Shaping a nanobody interface against a bacterial DUF86 domain-containing protein

The target is a DUF86 domain-containing protein from bacteria: MGFVCGCASVCCGRLCVSSRDWIHWVRDILEAIGDIQEYTQGLDPDTFASNKRTLHAVVYCLIVIGEAERHIPEDVKARHPDAPWHSMRGMRNFLVHEYPWVSPSVIWETATKNLPPLVEPLQRMIEAEA

The starting binder is a nanobody of 126 residues: QVQLVESGGGPVEAGGSLRLSCAASGRTSDLYDIAWFRQAPGKEREFLSVLFALIDTTSIADSVKGRFTMSRDPAKITVYLQMNGLKPEDTAVYYCAAIFASDDDDSTNAESYDDWGQGTQVTVSS

Predicted structure:
């Protein structure tokens, strides 16, 4: 058992926030997926590939997803084996080191086909733990 | 759980080429990271390559870089290992393996992979 402090009103507020800190990382993943959906709305692979600003914004969101995944505790991820945690981390690790080699068509497929199916499992995860 | 079936192994002459296939099936099988390993007689399993499913990109072990390449079909059912310039030292049983939820950062660690195929034999004659 650990106390953060003995002050009831102020310490209770801080203690309540700390017990579920990892939930905001899952919300960050969901927000990044939502941002990607907004950024790619109305585009096709060709118009996406020629829009450098949008391409870079999507790549940033992909890195955010994997970075957020790294902060989720292992025991939490073990309780939710329906999400591809390993691939999220691998995606971020690859992009940080190899971004110049990744074609826009690969980024497009990740953004529009591979990520949307993750939304429902991650939402259920938050609902189950909140 | 994903079911993995390797094929395409067999005898080949030194300097030749082979393409191995790994058919993955099961729920969300297209989101599993898939790796190739090989095991020569009397040796430990050696990591060759991994495909990261979400970004559809691959990493290749230095020992085979330039000779081996990995890819996945557009339907995301089958991953391939293209092996060129084969040497007798490449003689081994080749395995595909799958990982989904593991927290291990080291994709080369065979113990992190939960699902394995039965393997396909590659024999390179001199």
């Amino acid at each position: 058992m650990g106390f953060v402090c003995g002050c009831a009103s102020v310490c209770c507020g801080r203690l309540c926030v700390s017990s579920r800190d990892w939930i905001h990382w899952v919300r960050d993943i969901l927000e990044a997926i939502g941002d990607i959906q907004e950024y790619t709305q109305g585009l096709d692979p060709d118009t996406f590939a020629s829009n450098k600003r949008t391409l870079h914004a999507v790549v940033y969101c992909l890195i955010v997803i994997g970075e957020a995944e790294r902060h989720i505790p292992e025991d939490v991820k073990a309780r939710h084996p329906d999400a591809p945690w390993h691939s999220m981390r691998g995606m971020r690790n690859f992009l940080v080191h190899e971004y110049p080699w990744v074609s826009p068509s690969v980024i497009w497929e990740t953004a529009t086909k591979n990520l949307p199916p993750l939304v429902e499992p991650l939402q259920r995860m938050i609902e189950a733990e909140a | 759980q994903v079911q993995l079936v390797e094929s395409g192994g067999g005898p080949v002459e030194a300097g030749g080429s082979l393409r191995l296939s790994c058919a993955a099936s099961g729920r969300t099988s297209d989101l599993y990271d898939i790796a190739w390993f090989r095991q020569a007689p009397g040796k430990e399993r050696e990591f060759l390559s991994v495909l990261f499913a979400l970004i559809d990109t691959t990493s290749i072990a230095d020992s085979v870089k330039g000779r081996f390449t990995m890819s996945r079909d557009p339907a995301k059912i089958t991953v391939y290992l293209q092996m060129n310039g084969l040497k007798p030292e490449d003689t081994a049983v080749y395995y595909c393996a799958a990982i989904f939820a593991s927290d291990d950062d080291d994709s080369t660690n065979a113990e992190s992979y939960d699902d394995w195929g039965q393997g396909t034999q590659v024999t390179v004659s001199s």

The site is mostly helical, running from the target's Pro81–Pro84 loop through Leu95 and taking in helical residues between Val106 and Leu118. In the starting design, Asp33 of the binder's CDR1 hydrogen-bonds to target His86 and Ser87. CDR2 sets Leu54 and Ile55 against a largely nonpolar surface that includes target Met88, Met91, Leu95 and Val106. CDR3 pairs its backbone with that of target His86 and brings aspartates up to target Lys77 and Arg89.

Residues are numbered sequentially along each chain, without an antibody numbering scheme. All structures and binding outcomes here are computed predictions, and none comes from an assay. Each step starts from the best design so far and is compared with it.

Step 1. The model says Asp56Trp greatly weakens the interface with the target. Binder Asp56, in CDR2, has no steady contact with the target, yet with tryptophan there the complex can no longer be placed reliably. No lost contact of the aspartate explains this. The bulky ring may disturb the loop that carries Leu54 and Ile55. Asp56 stays.

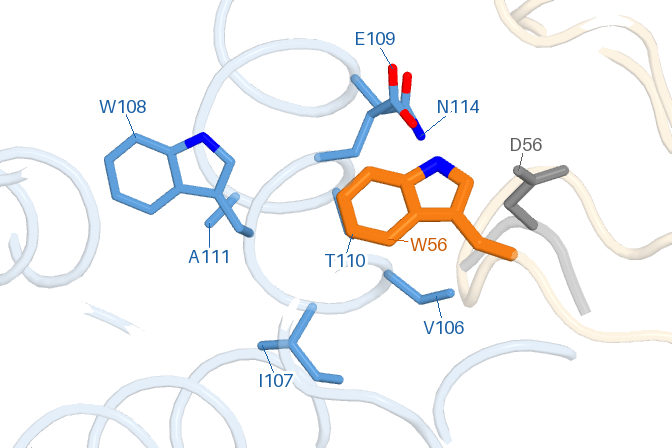
Asp56Trp is overlaid on the earlier pose near target Val106, Glu109 and Thr110, with the old side chain gray, the new one orange and target residues blue. The close-ups each come from a single predicted structure, whose polar contacts are dashed; only those that persist from model to model count as bonds in the text.

Step 2. In the Ile55Thr variant, predicted recognition of the target is far poorer than in the best design so far. Binder Ile55 rests against target Met91, Leu95, Val106 and Thr110, whereas the threonine variant finds no dependable binding position. Threonine keeps the branched shape but is shorter and carries a hydroxyl, which probably suits this greasy patch badly. Isoleucine is retained.

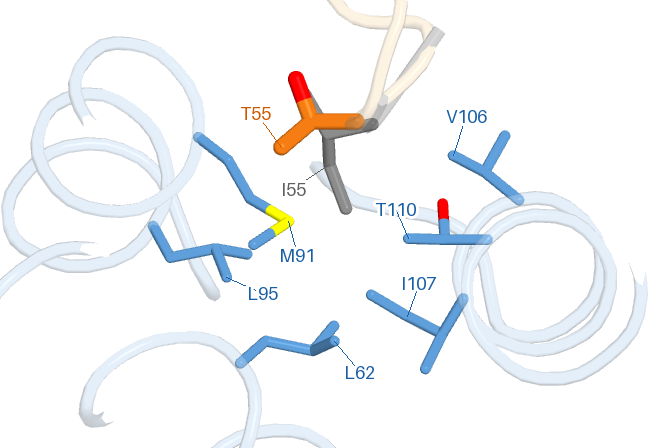
Ile55Thr is overlaid on the earlier pose beside target Met91, Leu95, Val106 and Thr110.

Step 3. If you make Ser107Ala in this binder, predicted binding goes down sharply. Ser107, in CDR3, only grazes target His86, but removing its hydroxyl leaves the model without a trustworthy complex. So faint a contact hardly accounts for the loss, and the hydroxyl may instead help CDR3 hold its shape. The replacement is dropped.

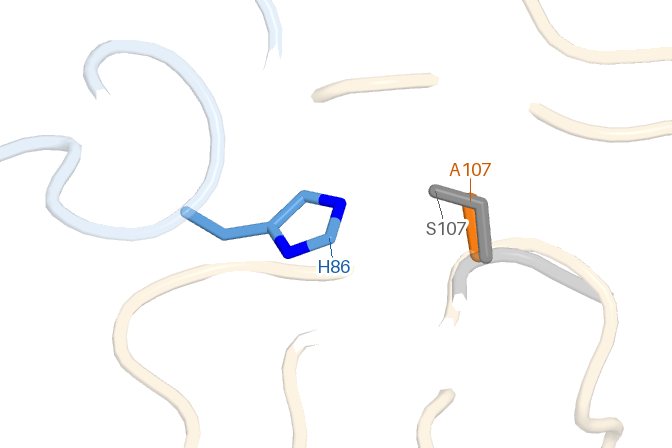
Ser107Ala is shown next to target His86.

Step 4. Incorporating Thr57Val is expected to boost affinity greatly. This CDR2 position lies against target Phe94 both before and after. Valine is almost the same shape as threonine, with a methyl in place of the hydroxyl, so the likely benefit is a wholly nonpolar partner for the aromatic ring. The gain comes even though binder Lys76, in the framework, loses its hydrogen bond to target Asn114. Val57 is carried forward.

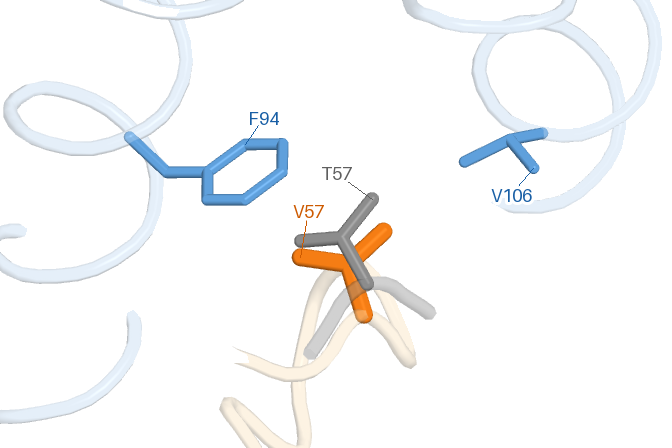
Thr57Val is shown with target Phe94 and Val106.

Step 5. Ile55Leu makes the binder, as modelled, bind the target worse. Leucine keeps isoleucine's contacts with target Met91, Leu95, Val106 and Thr110 and also reaches Phe94, so the contacts alone do not explain the decline. Moving the branch point along the side chain may make the fit less comfortable. Touching more residues need not mean fitting better, and Ile55 remains.

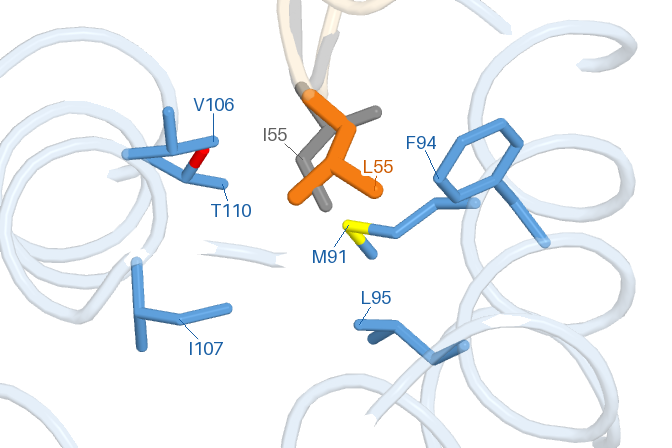
Ile55Leu is shown among target Met91, Phe94, Leu95, Val106 and Thr110.

Step 6. The Ile55Met variant, built from the best design so far, is predicted to be neither stronger nor weaker toward the target. Methionine still meets target Met91, Leu95 and Val106, though no longer Thr110. Its flexible, nonpolar chain can perhaps adapt to the patch in a way that leucine's forked end cannot. With nothing gained, the design keeps isoleucine.

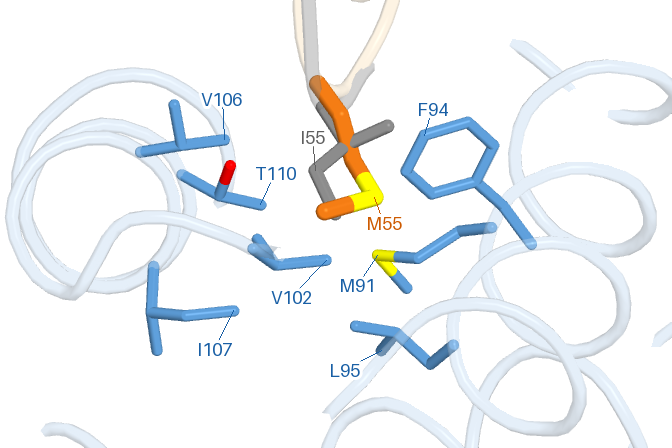
Ile55Met is shown with target Met91, Leu95, Val106 and Thr110.

Step 7. The model says Ala53Lys strengthens the interface. Either residue at this CDR2 position hydrogen-bonds to target Ser87 through its backbone, and the lysine side chain finds no target partner, so the effect is probably indirect. Elsewhere, binder Phe52 and Ser107 gain a packing contact and a hydrogen bond, respectively, with target His86, and the backbone of binder Asp105 bonds to target Asn93. In exchange, binder Asp103 gives up its salt bridges to target Lys77 and Arg89, and binder Thr28 loses a hydrogen bond to the backbone of target Pro81. Lys53 joins the best design so far.

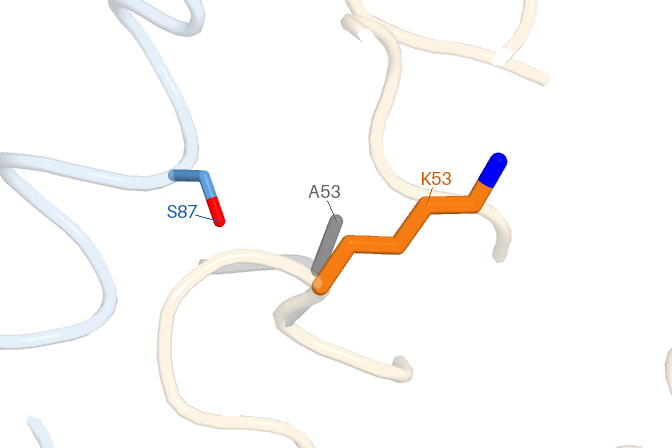
Ala53Lys is shown beside target Ser87.

Step 8. In the Leu31Arg variant, computed recognition of the target is about equal to that of the best design so far. Leu31, in CDR1, lies along target Asp82, Ala83 and Pro84. Arginine preserves that packing and adds a hydrogen bond to the Asp82 backbone. Binder Phe100 also reaches target Lys77, while binder Phe52 and Asp105 lose their respective contacts with target Phe94 and Asn93. These changes may offset one another, and the replacement is not adopted.

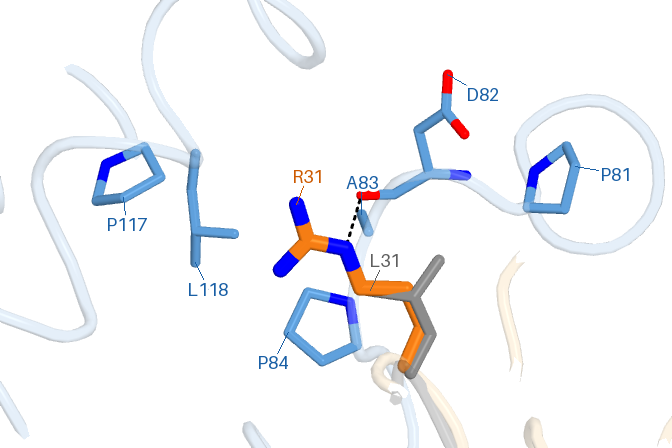
Leu31Arg is shown along target Pro81, Asp82, Ala83 and Pro84.

Step 9. If you make Leu54Phe, modelled binding falls steeply. Binder Leu54 nestles among target Pro84, Ser87, Met88, Met91, Asn114 and Leu115, with its backbone hydrogen-bonded to Ser87 and Asn114. Phenylalanine picks up target Thr110 and Leu118 but loses Met88 and the bond to Ser87. The rigid ring seems too large to seat as leucine does and may displace the CDR2 backbone. Leu54 is kept.

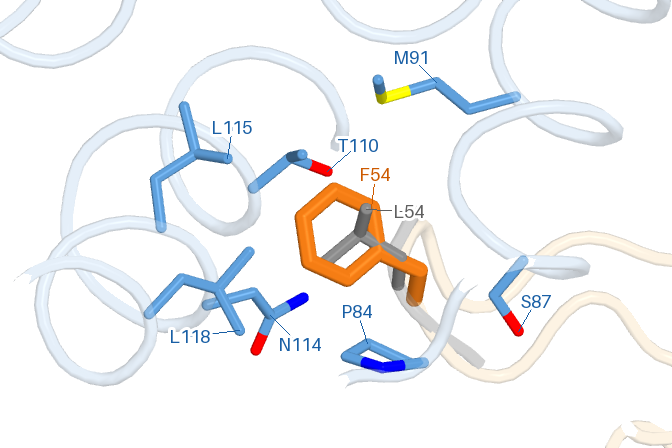
Leu54Phe is shown among target Pro84, Ser87, Met91, Asn114 and Leu118.

Step 10. Incorporating Asp33Glu is predicted to reduce affinity severely. Binder Asp33 hydrogen-bonds to target His86 and Ser87, including the Ser87 backbone. Glutamate makes none of these bonds and touches target Gly90 instead, and the binder shifts on the target. New contacts, including a salt bridge from binder Asp105 to target Arg92, do not make up the loss. Since the charge is unchanged, the extra methylene probably carries the carboxylate past its partners. Asp33 stays.

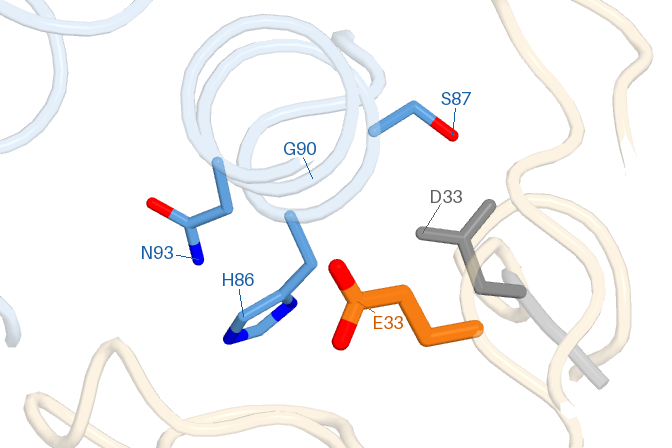
Asp33Glu is shown with target His86, Ser87, Gly90 and Asn93.

Step 11. Leu31Phe leaves the binder predicted to bind the target about as well as before. The ring covers the same target residues as leucine, Asp82, Ala83 and Pro84, while binder Thr28 gains contact with target Pro81 and binder Phe100 with target Lys77. Position 31 appears to have room for large side chains without rewarding bulk, in contrast to position 54. The phenylalanine is not carried forward.

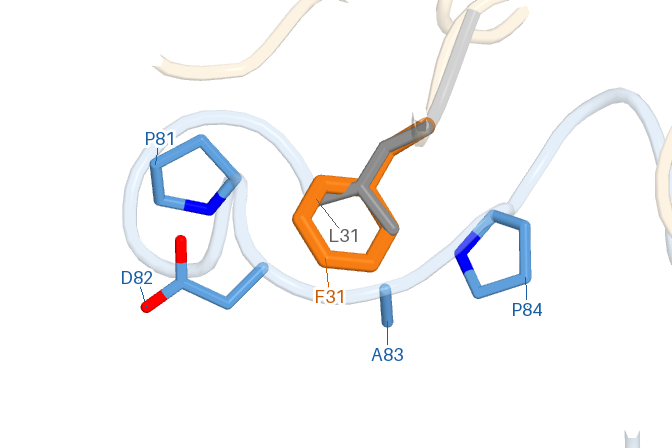
Leu31Phe is shown against target Pro81, Asp82, Ala83 and Pro84.

Step 12. The Asp104Gly/Ser107Gly variant, built from the best design so far, is predicted to be the weaker binder. In CDR3, position 104 only brushes target Arg89 with either residue, while Gly107 cannot keep serine's hydrogen bond to target His86. Binder Asp105 also loses its salt bridges to target Arg70 and Arg89, although binder Lys76 regains its bond to target Asn114. Two glycines may loosen the loop, but their effects cannot be separated here. Both are discarded.

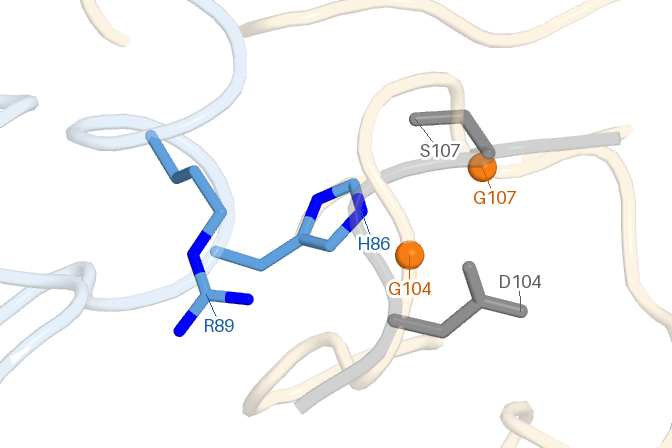
Asp104Gly/Ser107Gly is shown with target His86 and Arg89.

Step 13. The model says Asp103Glu leaves the strength of the interface essentially intact. Asp103, in CDR3, touches target Glu74, putting two negative charges close together. Glutamate keeps the contact without that close approach of charges, and its backbone hydrogen-bonds to target Glu74 and Arg89. Any local benefit may be cancelled as binder Phe52 leaves target Phe94 and binder Asp105 loses its bond to target Asn93. The design continues with Asp103.

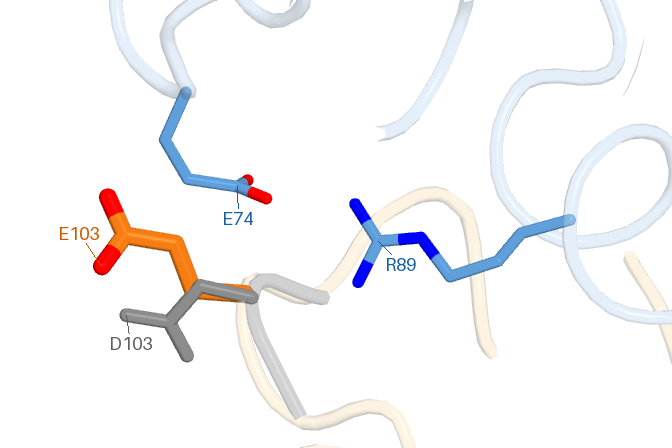
Asp103Glu is shown with target Glu74 and Arg89.

Step 14. In the Asp33Asn variant, predicted recognition is far poorer than in the best design so far. Where binder Asp33 holds target His86 and Ser87, asparagine yields no reliable complex. The amide is about the same size, but it lacks the charge and swaps a hydrogen-bond acceptor for a donor. Together with the glutamate result, this suggests that the site needs both the carboxylate and its short reach. Aspartate is retained.

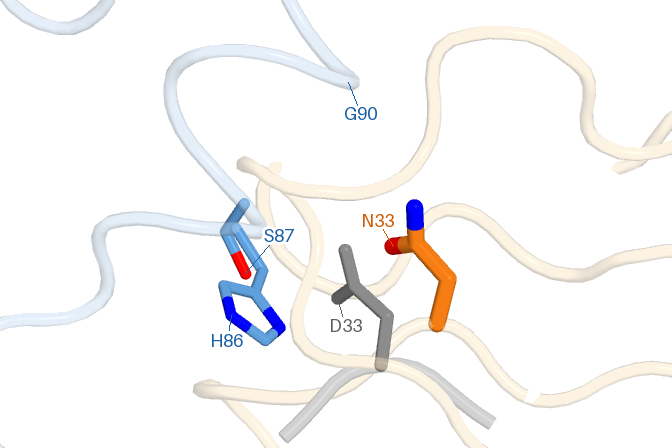
Asp33Asn is shown near target His86, Ser87 and Gly90.

Step 15. If you make Leu54Val, computed binding goes down by a wide margin. Of the target residues surrounding binder Leu54, valine touches only Ser87, and the backbone hydrogen bonds to Ser87 and Asn114 disappear. Binder Asp105 also loses its salt bridge to target Arg89. Valine is presumably too short for a pocket in which phenylalanine seems too bulky, and leucine stays.

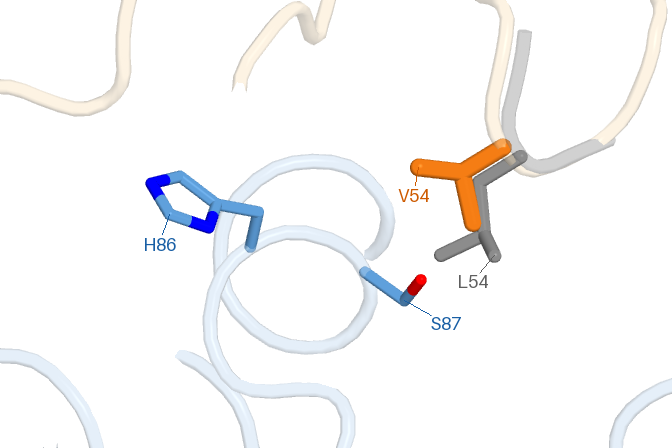
Leu54Val is shown near target His86 and Ser87, with the earlier binder overlaid on the new pose.

Step 16. Incorporating Leu31Asn/Phe100Leu is expected to boost affinity. In CDR1, Asn31 keeps the packing along target Asp82, Ala83 and Pro84 and adds hydrogen bonds to the backbones of Pro81 and Asp82. In CDR3, Leu100 does what phenylalanine did, touching target Pro81 and Trp85 and pairing backbone to backbone with His86. Nearby, binder Arg27 forms a salt bridge with target Asp82, and binder Thr28 and Ala101 meet target Pro81 and Trp85, respectively, although the Phe52 and Asp105 contacts with target Phe94 and Asn93 lapse. The two CDRs may settle more closely around the target loop, but neither replacement can be credited alone. Both are carried forward.

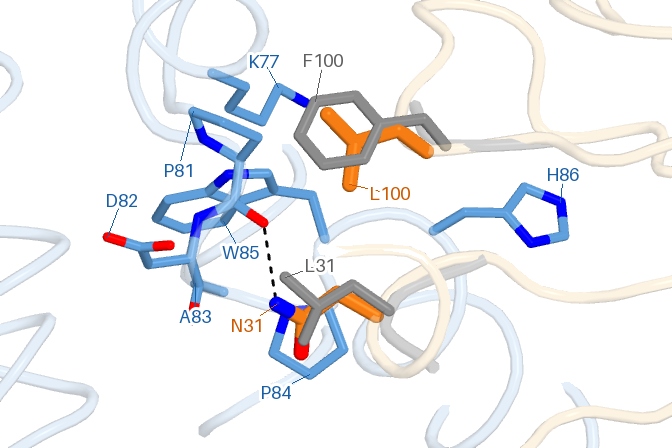
Leu31Asn/Phe100Leu is shown with target Lys77 and the stretch from Pro81 to His86.

Step 17. Asn31Asp makes the binder, by prediction, bind the target worse. Aspartate lies against the same target residues, Asp82, Ala83 and Pro84, but the hydrogen bonds to the target backbone vanish. So do the salt bridge from binder Arg27 to target Asp82 and the contact of binder Leu54 with target Pro84. A carboxylate cannot donate hydrogen bonds to backbone carbonyls as an amide can, and it may also be repelled by Asp82. Asn31 is kept.

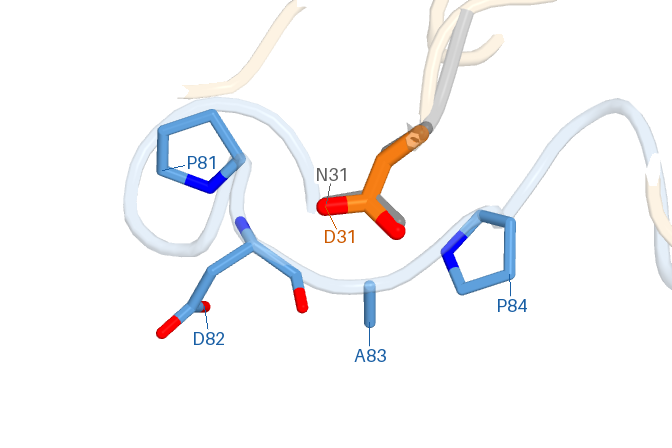
Asn31Asp is shown beside target Pro81, Asp82, Ala83 and Pro84.

The best design overall comes from step 16, carries Leu31Asn/Ala53Lys/Thr57Val/Phe100Leu and is predicted to bind far better than the starting nanobody: QVQLVESGGGPVEAGGSLRLSCAASGRTSDNYDIAWFRQAPGKEREFLSVLFKLIDVTSIADSVKGRFTMSRDPAKITVYLQMNGLKPEDTAVYYCAAILASDDDDSTNAESYDDWGQGTQVTVSS

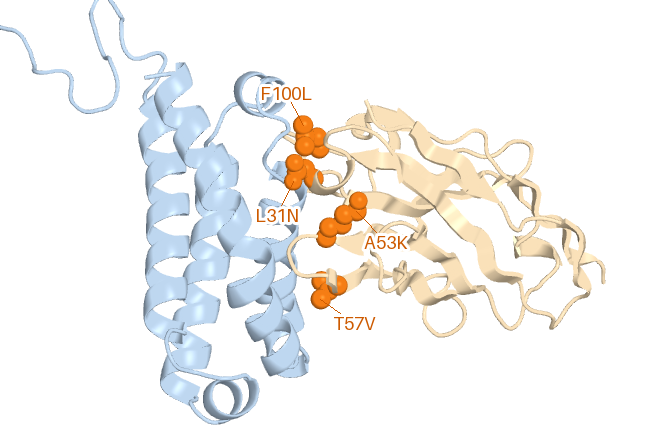
The whole final complex is shown with the target pale blue, the binder pale orange and the side chains that differ from the start as orange spheres.

Against this target, the predictions favor a binder anchored by a precise polar contact beside a nonpolar patch. Binder position 33 needs aspartate for target His86 and Ser87. Position 54 needs leucine for the pocket by target Met88 and Met91, position 55 takes isoleucine or methionine, and position 57 does much better with valine than with threonine against target Phe94. Lysine is favored over alanine at binder position 53, apparently for indirect reasons.

Around the target's Pro81–Pro84 loop, the predictions favor binder Asn31 together with Leu100. They also favor keeping binder Asp56 and Ser107, whose importance exceeds their visible contacts. The things to avoid in the binder are a longer or uncharged side chain at 33, a larger or smaller one at 54, threonine or leucine at 55, tryptophan at 56, a negative charge at 31, and paired glycines at 104 and 107.